Nanobody variants against a Clostridium DUF5659 protein

How can one binder suit a surface where acidic, basic and oily side chains lie close together? Covering the oily groups is generally favorable, but covering a charge strips away its water, a cost that a polar partner must repay. That is the problem at this site on a DUF5659 domain-containing protein from Clostridium, which spans helix, strands and loops. Every structure and binding outcome described here is a computational prediction, not a measurement.

Target sequence: MKNTSKYYIIKNKDIATTIEVLTGQHPFMYPNKFEEGSFVYSFVNDEKFREIYDLVMDLLHKNANKK

Starting nanobody sequence: QVQLVESGGGLVQAGGSLRLSCAASGRSISKYVMGWYRQAPGKQRELVAAISSGGRTLYGDFVKGRFTISRGNAKNTVYLQMNSLSVEDTAVYYCAASRDDAFLGGLRNETFMLYWGQGTQVTVSS

This is the structural model for those sequences.
Amino acid sequence: MKNTSKYYIIKNKDIATTIEVLTGQHPFMYPNKFEEGSFVYSFVNDEKFREIYDLVMDLLHKNANKK
Amino acid sequence: QVQLVESGGGLVQAGGSLRLSCAASGRSISKYVMGWYRQAPGKQRELVAAISSGGRTLYGDFVKGRFTISRGNAKNTVYLQMNSLSVEDTAVYYCAASRDDAFLGGLRNETFMLYWGQGTQVTVSS
């Protein structure tokens, strides 16, 4: 925690929902300062979160490359 | 599961140069956006430079063309070449990494970085 951000922000709602389900974290929602009417999702940036987030993003990347 | 280890910091005279290295392990950085941040005593940590997986770059306003971020994906390493250093550049420099979502401008806010290194001290003497 001393050398890391305490929180990590996810902008995509579908990804945030997936991470919430998989980690059991309930993210803090904040208005997106760059897009009216949308939100960003703040998660605790612990080791479990990082492991799960990387795996989810790996899966999304693999699926995007299968065309 | 990415570990980041900085090296190359040290003491340098004003006007001098340093090259920082950040070695990554655990995962390939080819899919990651990489960045350097710095924190001087009593100041907030601030973005120095970021580089996307595709090679696009963003620099902090204070850089003014003096620093260059680059990546060596084959060596799983990111670099910061710092030229024309001044006393105001004295800080702990941190390497950081995150998934690349193509929005470099957001990286001025460090909460978009997932992994962090331990930091390396850069001290510029007059």
């Amino acid at each position: 925690m001393k050398n890391t951000s305490k929180y990590y922000i996810i902008k995509n709602k579908d990804i945030a929902t997936t991470i919430e389900v998989l980690t059991g974290q309930h993210p803090f929602m904040y208005p997106n300062k760059f897009e009216e009417g949308s939100f960003v999702y703040s998660f605790v940036n612990d080791e479990k979160f990082r492991e799960i987030y990387d795996l989810v993003m790996d899966l999304l990347h693999k699926n995007a490359n299968k065309k | 599961q990415v570990q980041l280890v900085e090296s190359g910091g040290g003491l340098v005279q004003a006007g001098g140069s340093l090259r920082l290295s950040c070695a990554a392990s655990g995962r390939s950085i080819s899919k990651y956006v990489m960045g350097w941040y710095r924190q001087a005593p009593g100041k907030q940590r601030e973005l120095v430079a970021a580089i996307s997986s595709g090679g696009r770059t963003l620099y902090g306003d204070f850089v003014k063309g003096r620093f260059t971020i680059s990546r060596g994906n084959a060596k799983n390493t990111v670099y910061l070449q710092m030229n024309s250093l001044s006393v105001e550049d004295t800080a702990v420099y941190y390497c950081a990494a995150s998934r690349d979502d193509a929005f470099l401008g957001g990286l001025r806010n460090e909460t978009f970085m997932l992994y962090w290194g331990q930091g390396t001290q850069v001290t510029v003497s007059s």

Residues are numbered sequentially along each chain, not by an antibody scheme. The starting binder works mostly through its CDR3 loop, with help from CDR1 and the framework. Each step mutates the parent sequence, meaning the best binder design so far, and is compared with it.

1. Is predicted binding lower or higher after F112W and Y115I? Lower. In the parent's CDR3, Phe112 rests against target Ile9 and Lys11, while Tyr115 lies against target Arg50 and Asp54 and hydrogen-bonds to the latter. Isoleucine lacks tyrosine's ring and hydroxyl, and tryptophan needs more room than phenylalanine. Either could matter, but the variant has no reliable modelled placement to inspect.

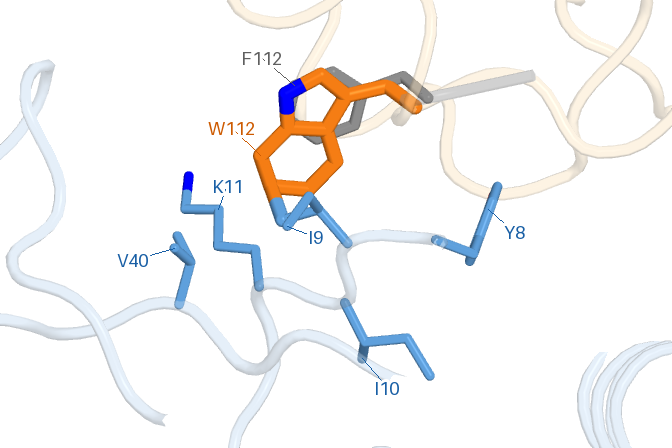
F112W near target Ile9 and Lys11, with the old side chain in gray, the new one in orange and target residues in blue. These views use one predicted model apiece and draw its polar contacts as dashes; only those that persist from model to model count as bonds in the text.

2. True or false: relative to the parent sequence, D101L with L114M would favor binding. False; the pair is predicted to disfavor it. Binder Asp101 forms a salt bridge with target Lys11, and binder Leu114 nestles among target Tyr8, Phe49, Arg50 and Tyr53. Removing the charge or putting flexible methionine in that pocket may be costly, though the variant's position is too uncertain to tell.

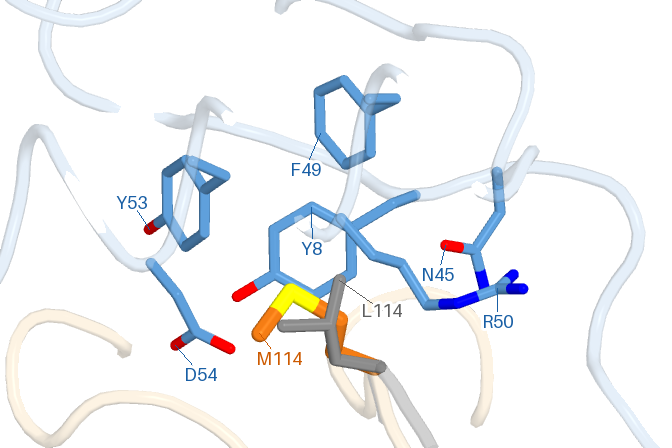
L114M among target Tyr8, Phe49, Arg50 and Tyr53.

3. If you tried Y115R, what outcome for binding would you anticipate? The prediction is a decline, and no dependable complex emerges. Arginine could in principle pair with target Asp54, but it also brings positive charge toward target Arg50. That repulsion, or the loss of the ring lying against both residues, may explain the result.

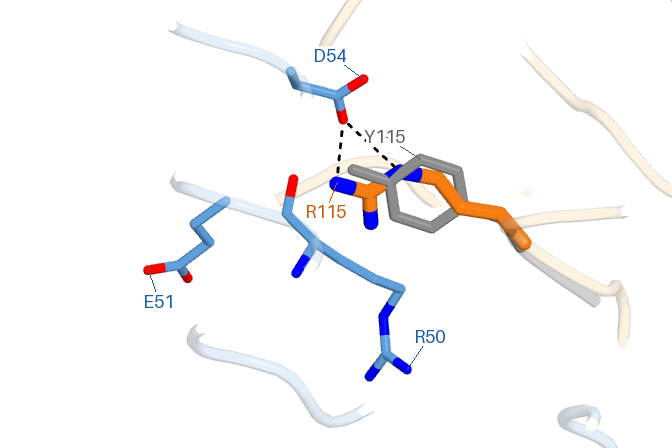
Y115R beside target Arg50, Glu51 and Asp54.

4. If the binder carried T111Q, would its binding get stronger? No, predicted binding stays about the same, and the parent sequence is kept. At this CDR3 position, threonine and glutamine both touch target Ile9 and share a backbone-to-backbone hydrogen bond with it. Such a bond uses no side-chain atoms, which probably explains the tolerance.

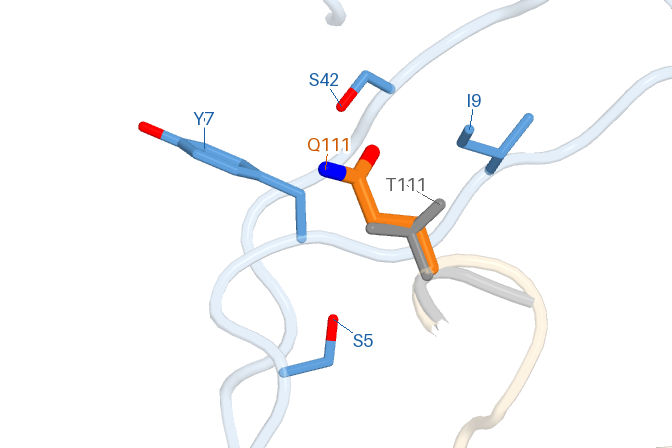
T111Q beside target Ser5, Tyr7 and Ile9.

5. How does the Y115D variant stack up against the parent sequence on binding? Behind it in the prediction, with no trustworthy bound arrangement. Aspartate puts a negative charge where tyrosine hydrogen-bonds to the acidic target Asp54. Since charges of both signs fare worse here, the neutral aromatic side chain seems better suited to lying beside target Arg50 and Asp54.

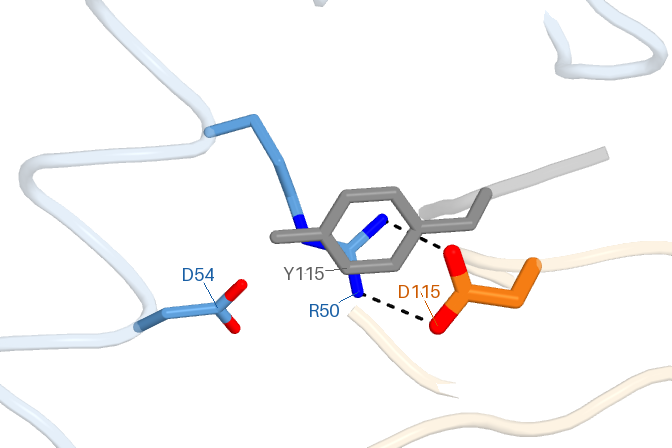
Y115D beside target Arg50 and Asp54.

6. Claim: the variant with Y32F and T111G binds about as well as the parent sequence. True or false? False; it is predicted to bind better and becomes the parent sequence. In CDR1, Phe32 gives up tyrosine's hydrogen bond to target Asp54, which gains one from the backbone of binder Gln1. Binder Gly111 stops packing against target Ile9 but keeps the backbone bond. With several contacts lost, the interface does not readily explain the gain. Glycine may let the loop settle more easily, but neither mutation is tested alone.

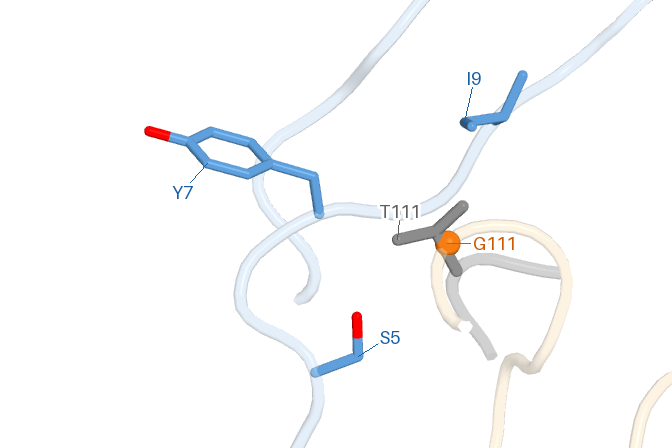
T111G beside target Ser5, Tyr7 and Ile9.

7. Does N109S leave predicted binding lower or higher? Lower. Asn109 in CDR3 only grazes target Ile9, and serine makes no lasting contact. Elsewhere, binder Arg45 loses its hydrogen bond to the backbone of target Asn3. With so little direct contact at stake, the effect may come through the shape of the loop.

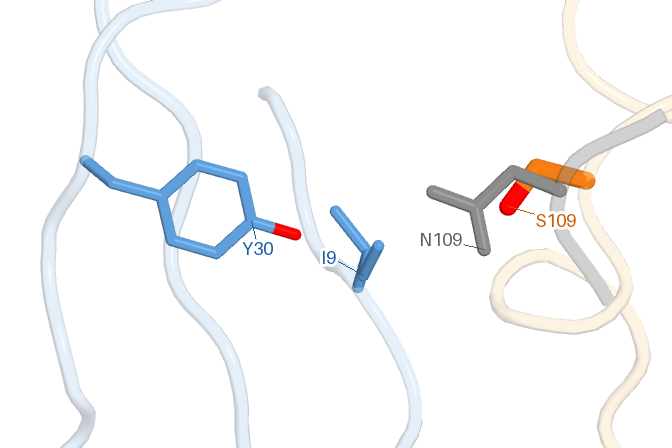
N109S near target Ile9 and Tyr30.

8. True or false: F112Y would favor binding relative to the parent sequence. True, according to the prediction, and the mutation is carried forward. Binder Tyr112 lies against target Ile9 and Lys11 just as phenylalanine does. Its hydroxyl may suit the polar surroundings of the lysine, but no new hydrogen bond appears to account for the gain.

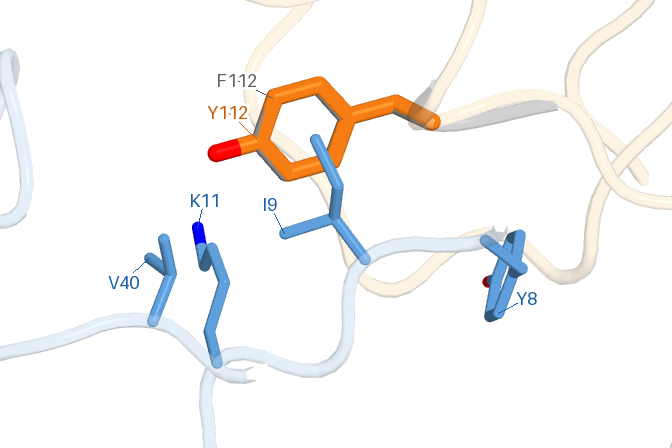
F112Y beside target Tyr8, Ile9, Lys11 and Val40.

9. What would you anticipate for binding if you tried D101I with L114F? A predicted decline. Binder position 101 has no steady contact in either this parent or the variant. Binder Phe114 loses leucine's contact with target Phe49, touches target Asp54, and trades a backbone hydrogen bond with target Asn45 for one with Arg50. Binder Tyr112 and Tyr115 also lose some packing. The ring may be too bulky for the pocket, although D101I could contribute.

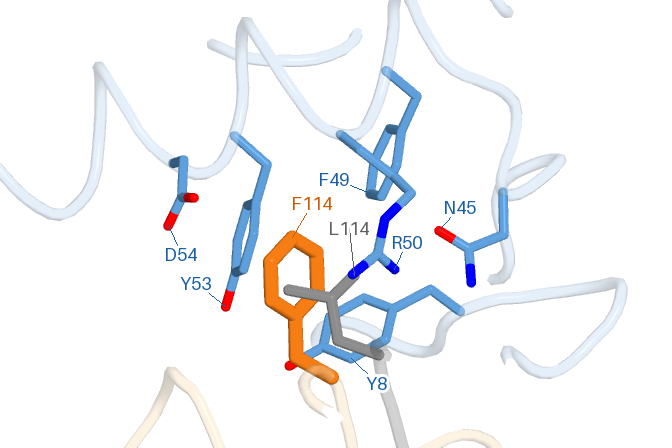
L114F among target Tyr8, Asn45, Phe49, Arg50, Tyr53 and Asp54.

10. If the binder carried G106Y and L114I, would it bind more strongly? Yes, predicted binding is far stronger, and both mutations enter the parent sequence. Gly106 in CDR3 merely brushes target Phe34, whereas tyrosine lies against target Lys11, Asn32 and Phe34 and hydrogen-bonds to that asparagine. Binder Ile114 keeps leucine's contacts, while binder Met113 and Trp116 gain hydrogen bonds to target Ser5. The new ring is the most visible change, but the branched isoleucine may share the credit.

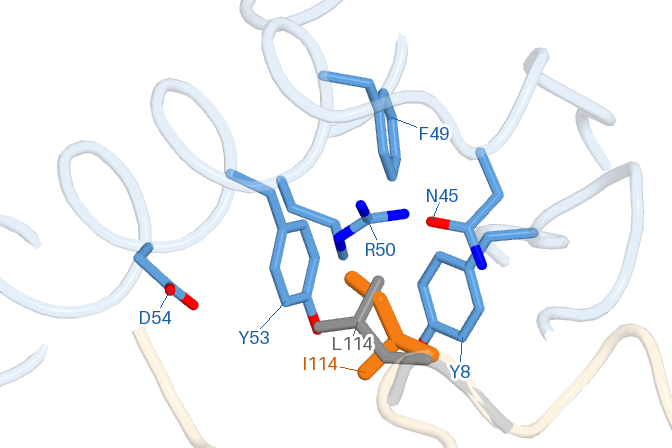
L114I among target Tyr8, Asn45, Phe49, Arg50 and Tyr53.

11. Where does the variant with R99H and Y106D stand against the parent sequence? Far behind on predicted binding. Arg99 in CDR3 forms salt bridges with target Asp54 and Asp58. The shorter, mostly neutral histidine loses both, though it hydrogen-bonds to Asp54 and touches target Tyr53 and Met57. Binder Asp106 exchanges tyrosine's contacts for a salt bridge to target Lys11, while binder Asp100 loses its own bridge to that lysine. Both mutations plausibly hurt.

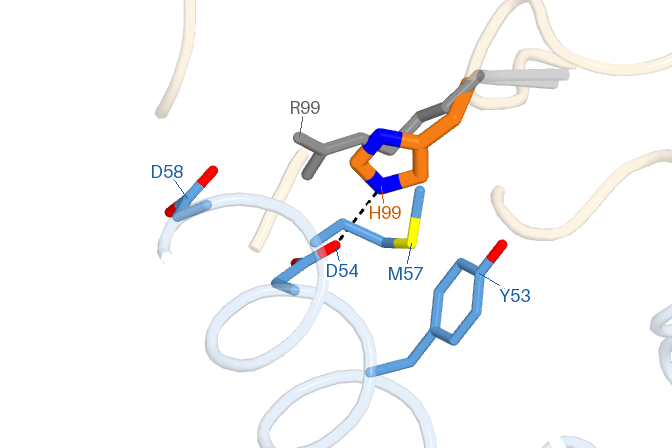
R99H beside target Tyr53, Asp54, Met57 and Asp58.

12. Claim: D100R with Y106T leaves binding about equal to that of the parent sequence. True or false? False; predicted binding is far worse, and the variant cannot be placed with confidence. Arginine puts a like charge where binder Asp100 pairs with target Lys11. Threonine is probably too small to span target Lys11, Asn32 and Phe34 as tyrosine does. The two effects cannot be separated.

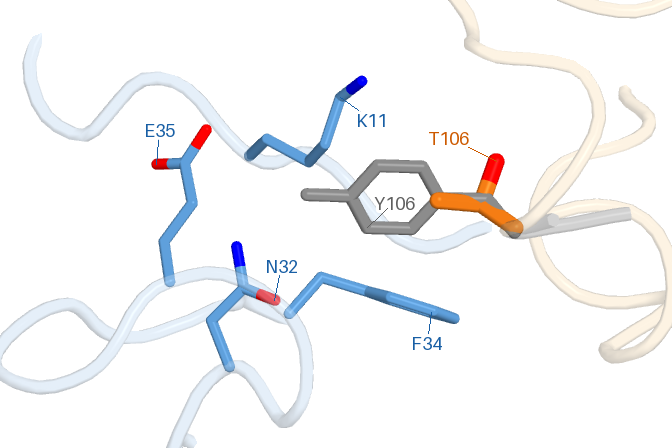
Y106T near target Lys11, Asn32 and Phe34, with the variant laid onto the parent's pose.

13. After D100Y and E110Y, is predicted binding lower or higher? Far lower. CDR3 loses two acids: Asp100, which pairs with target Lys11, and Glu110, which rests against target Ser5. Tyrosine cannot replace the salt bridge, and two large rings may crowd the loop. This is inferred from the parent, since the variant's own contacts are uncertain.

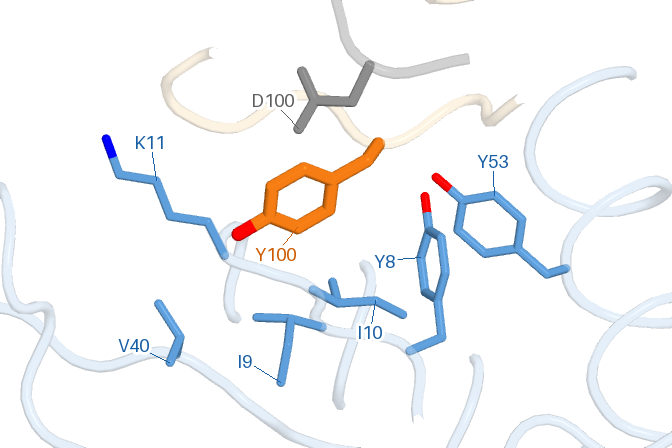
D100Y near target Tyr8, Ile9, Lys11 and Tyr53.

14. True or false: in the present parent sequence, Y115R would favor binding. False; it is predicted to disfavor binding greatly, leaving no credible bound structure. Binder Tyr115 here both touches and hydrogen-bonds to target Asp54. As in step 3, an opposite charge seems a poor substitute for the ring and hydroxyl, even with the interface changed elsewhere.

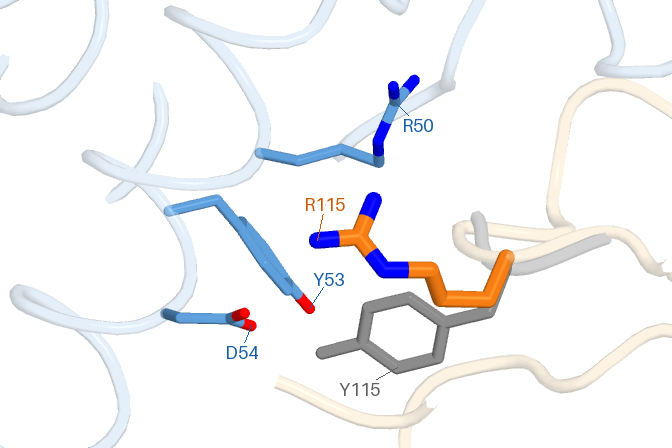
Y115R near target Arg50, Tyr53 and Asp54, with the variant superimposed on the parent's pose.

15. If you tried N109M with G111M, what would you expect of binding? The computed result is a decline. Binder Met111 keeps the backbone bond to target Ile9 and adds packing against target Tyr7 and Ile9. Binder position 109 shifts its faint contact from target Ile9 and Tyr30 to Lys33. Meanwhile, binder Met113 and Trp116 lose their hydrogen bonds to target Ser5, suggesting that one or both methionines displace the neighboring chain.

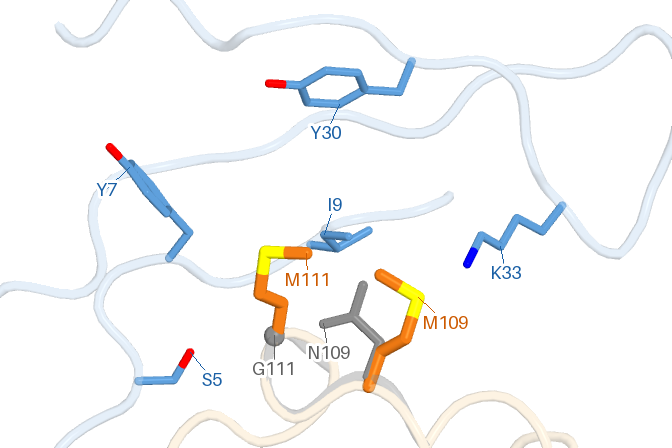
G111M and N109M near target Ser5, Tyr7, Ile9, Tyr30 and Lys33.

16. Would a binder carrying N109V bind more strongly? No, it is predicted to weaken sharply. Asparagine only skims target Ile9 and Tyr30, whereas valine settles against target Phe34. Binder Phe103 loses its contact with that ring, binder Tyr106 its hydrogen bond to target Asn32, and binder Glu110 its contact with target Ser5. Taken with the serine result, this suggests that asparagine helps hold CDR3 in shape.

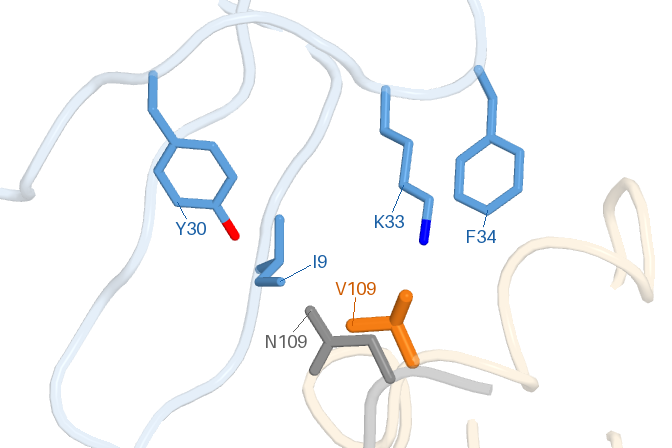
N109V near target Ile9, Tyr30, Lys33 and Phe34.

17. How does the variant with A102D and Y106I compare with the parent sequence on binding? It is predicted to fall far behind. Binder Ile106 still touches target Phe34 but loses tyrosine's contacts with target Lys11 and Asn32, including the hydrogen bond. Binder Ala102 just reaches target Lys11, and aspartate there finds no steady partner. Hydrophobicity alone may be insufficient at 106, though the unpaired acid could also be costly.

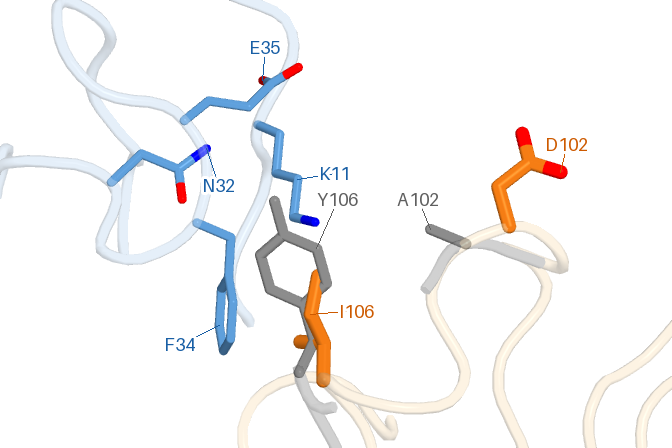
Y106I and A102D near target Lys11, Asn32, Phe34 and Glu35.

The best design overall comes from step 10. It carries Y32F, G106Y, T111G, F112Y and L114I, has a confidently modelled interface, and is predicted to bind far better than the start.

Final sequence: QVQLVESGGGLVQAGGSLRLSCAASGRSISKFVMGWYRQAPGKQRELVAAISSGGRTLYGDFVKGRFTISRGNAKNTVYLQMNSLSVEDTAVYYCAASRDDAFLGYLRNEGYMIYWGQGTQVTVSS

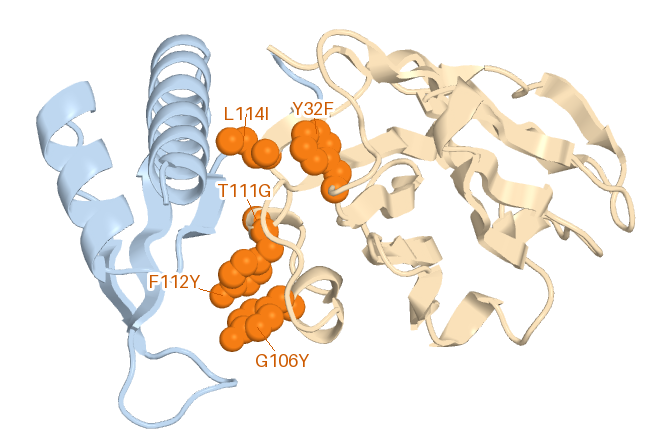
The whole final complex, with the target in pale blue, the binder in pale orange and side chains that differ from the start as orange spheres.

What does this target want from a binder? Along the helix, the predictions favor binder Arg99 facing target Asp54 and Asp58, supported by binder Arg27, with a neutral tyrosine at 115. The pocket lined by target Tyr8, Phe49, Arg50 and Tyr53 appears to suit a branched aliphatic residue at binder position 114, isoleucine in the best design.

At the strand, the favored binder bonds its Gly111 backbone to target Ile9 and lays Tyr112 against target Ile9 and Lys11. At the loops, binder Asp100 pairs with target Lys11, binder Tyr106 spans target Lys11, Asn32 and Phe34, and binder Met113 and Trp116 hydrogen-bond to target Ser5.

The predictions argue most directly against putting a charge at binder position 115 or replacing binder Asn109, however little it touches. Paired mutations also caution against removing Arg99, Asp100 or Tyr106 from the binder, or placing a ring at 114. Added hydrophobic contact is not favored when it comes with the loss of neighboring hydrogen bonds.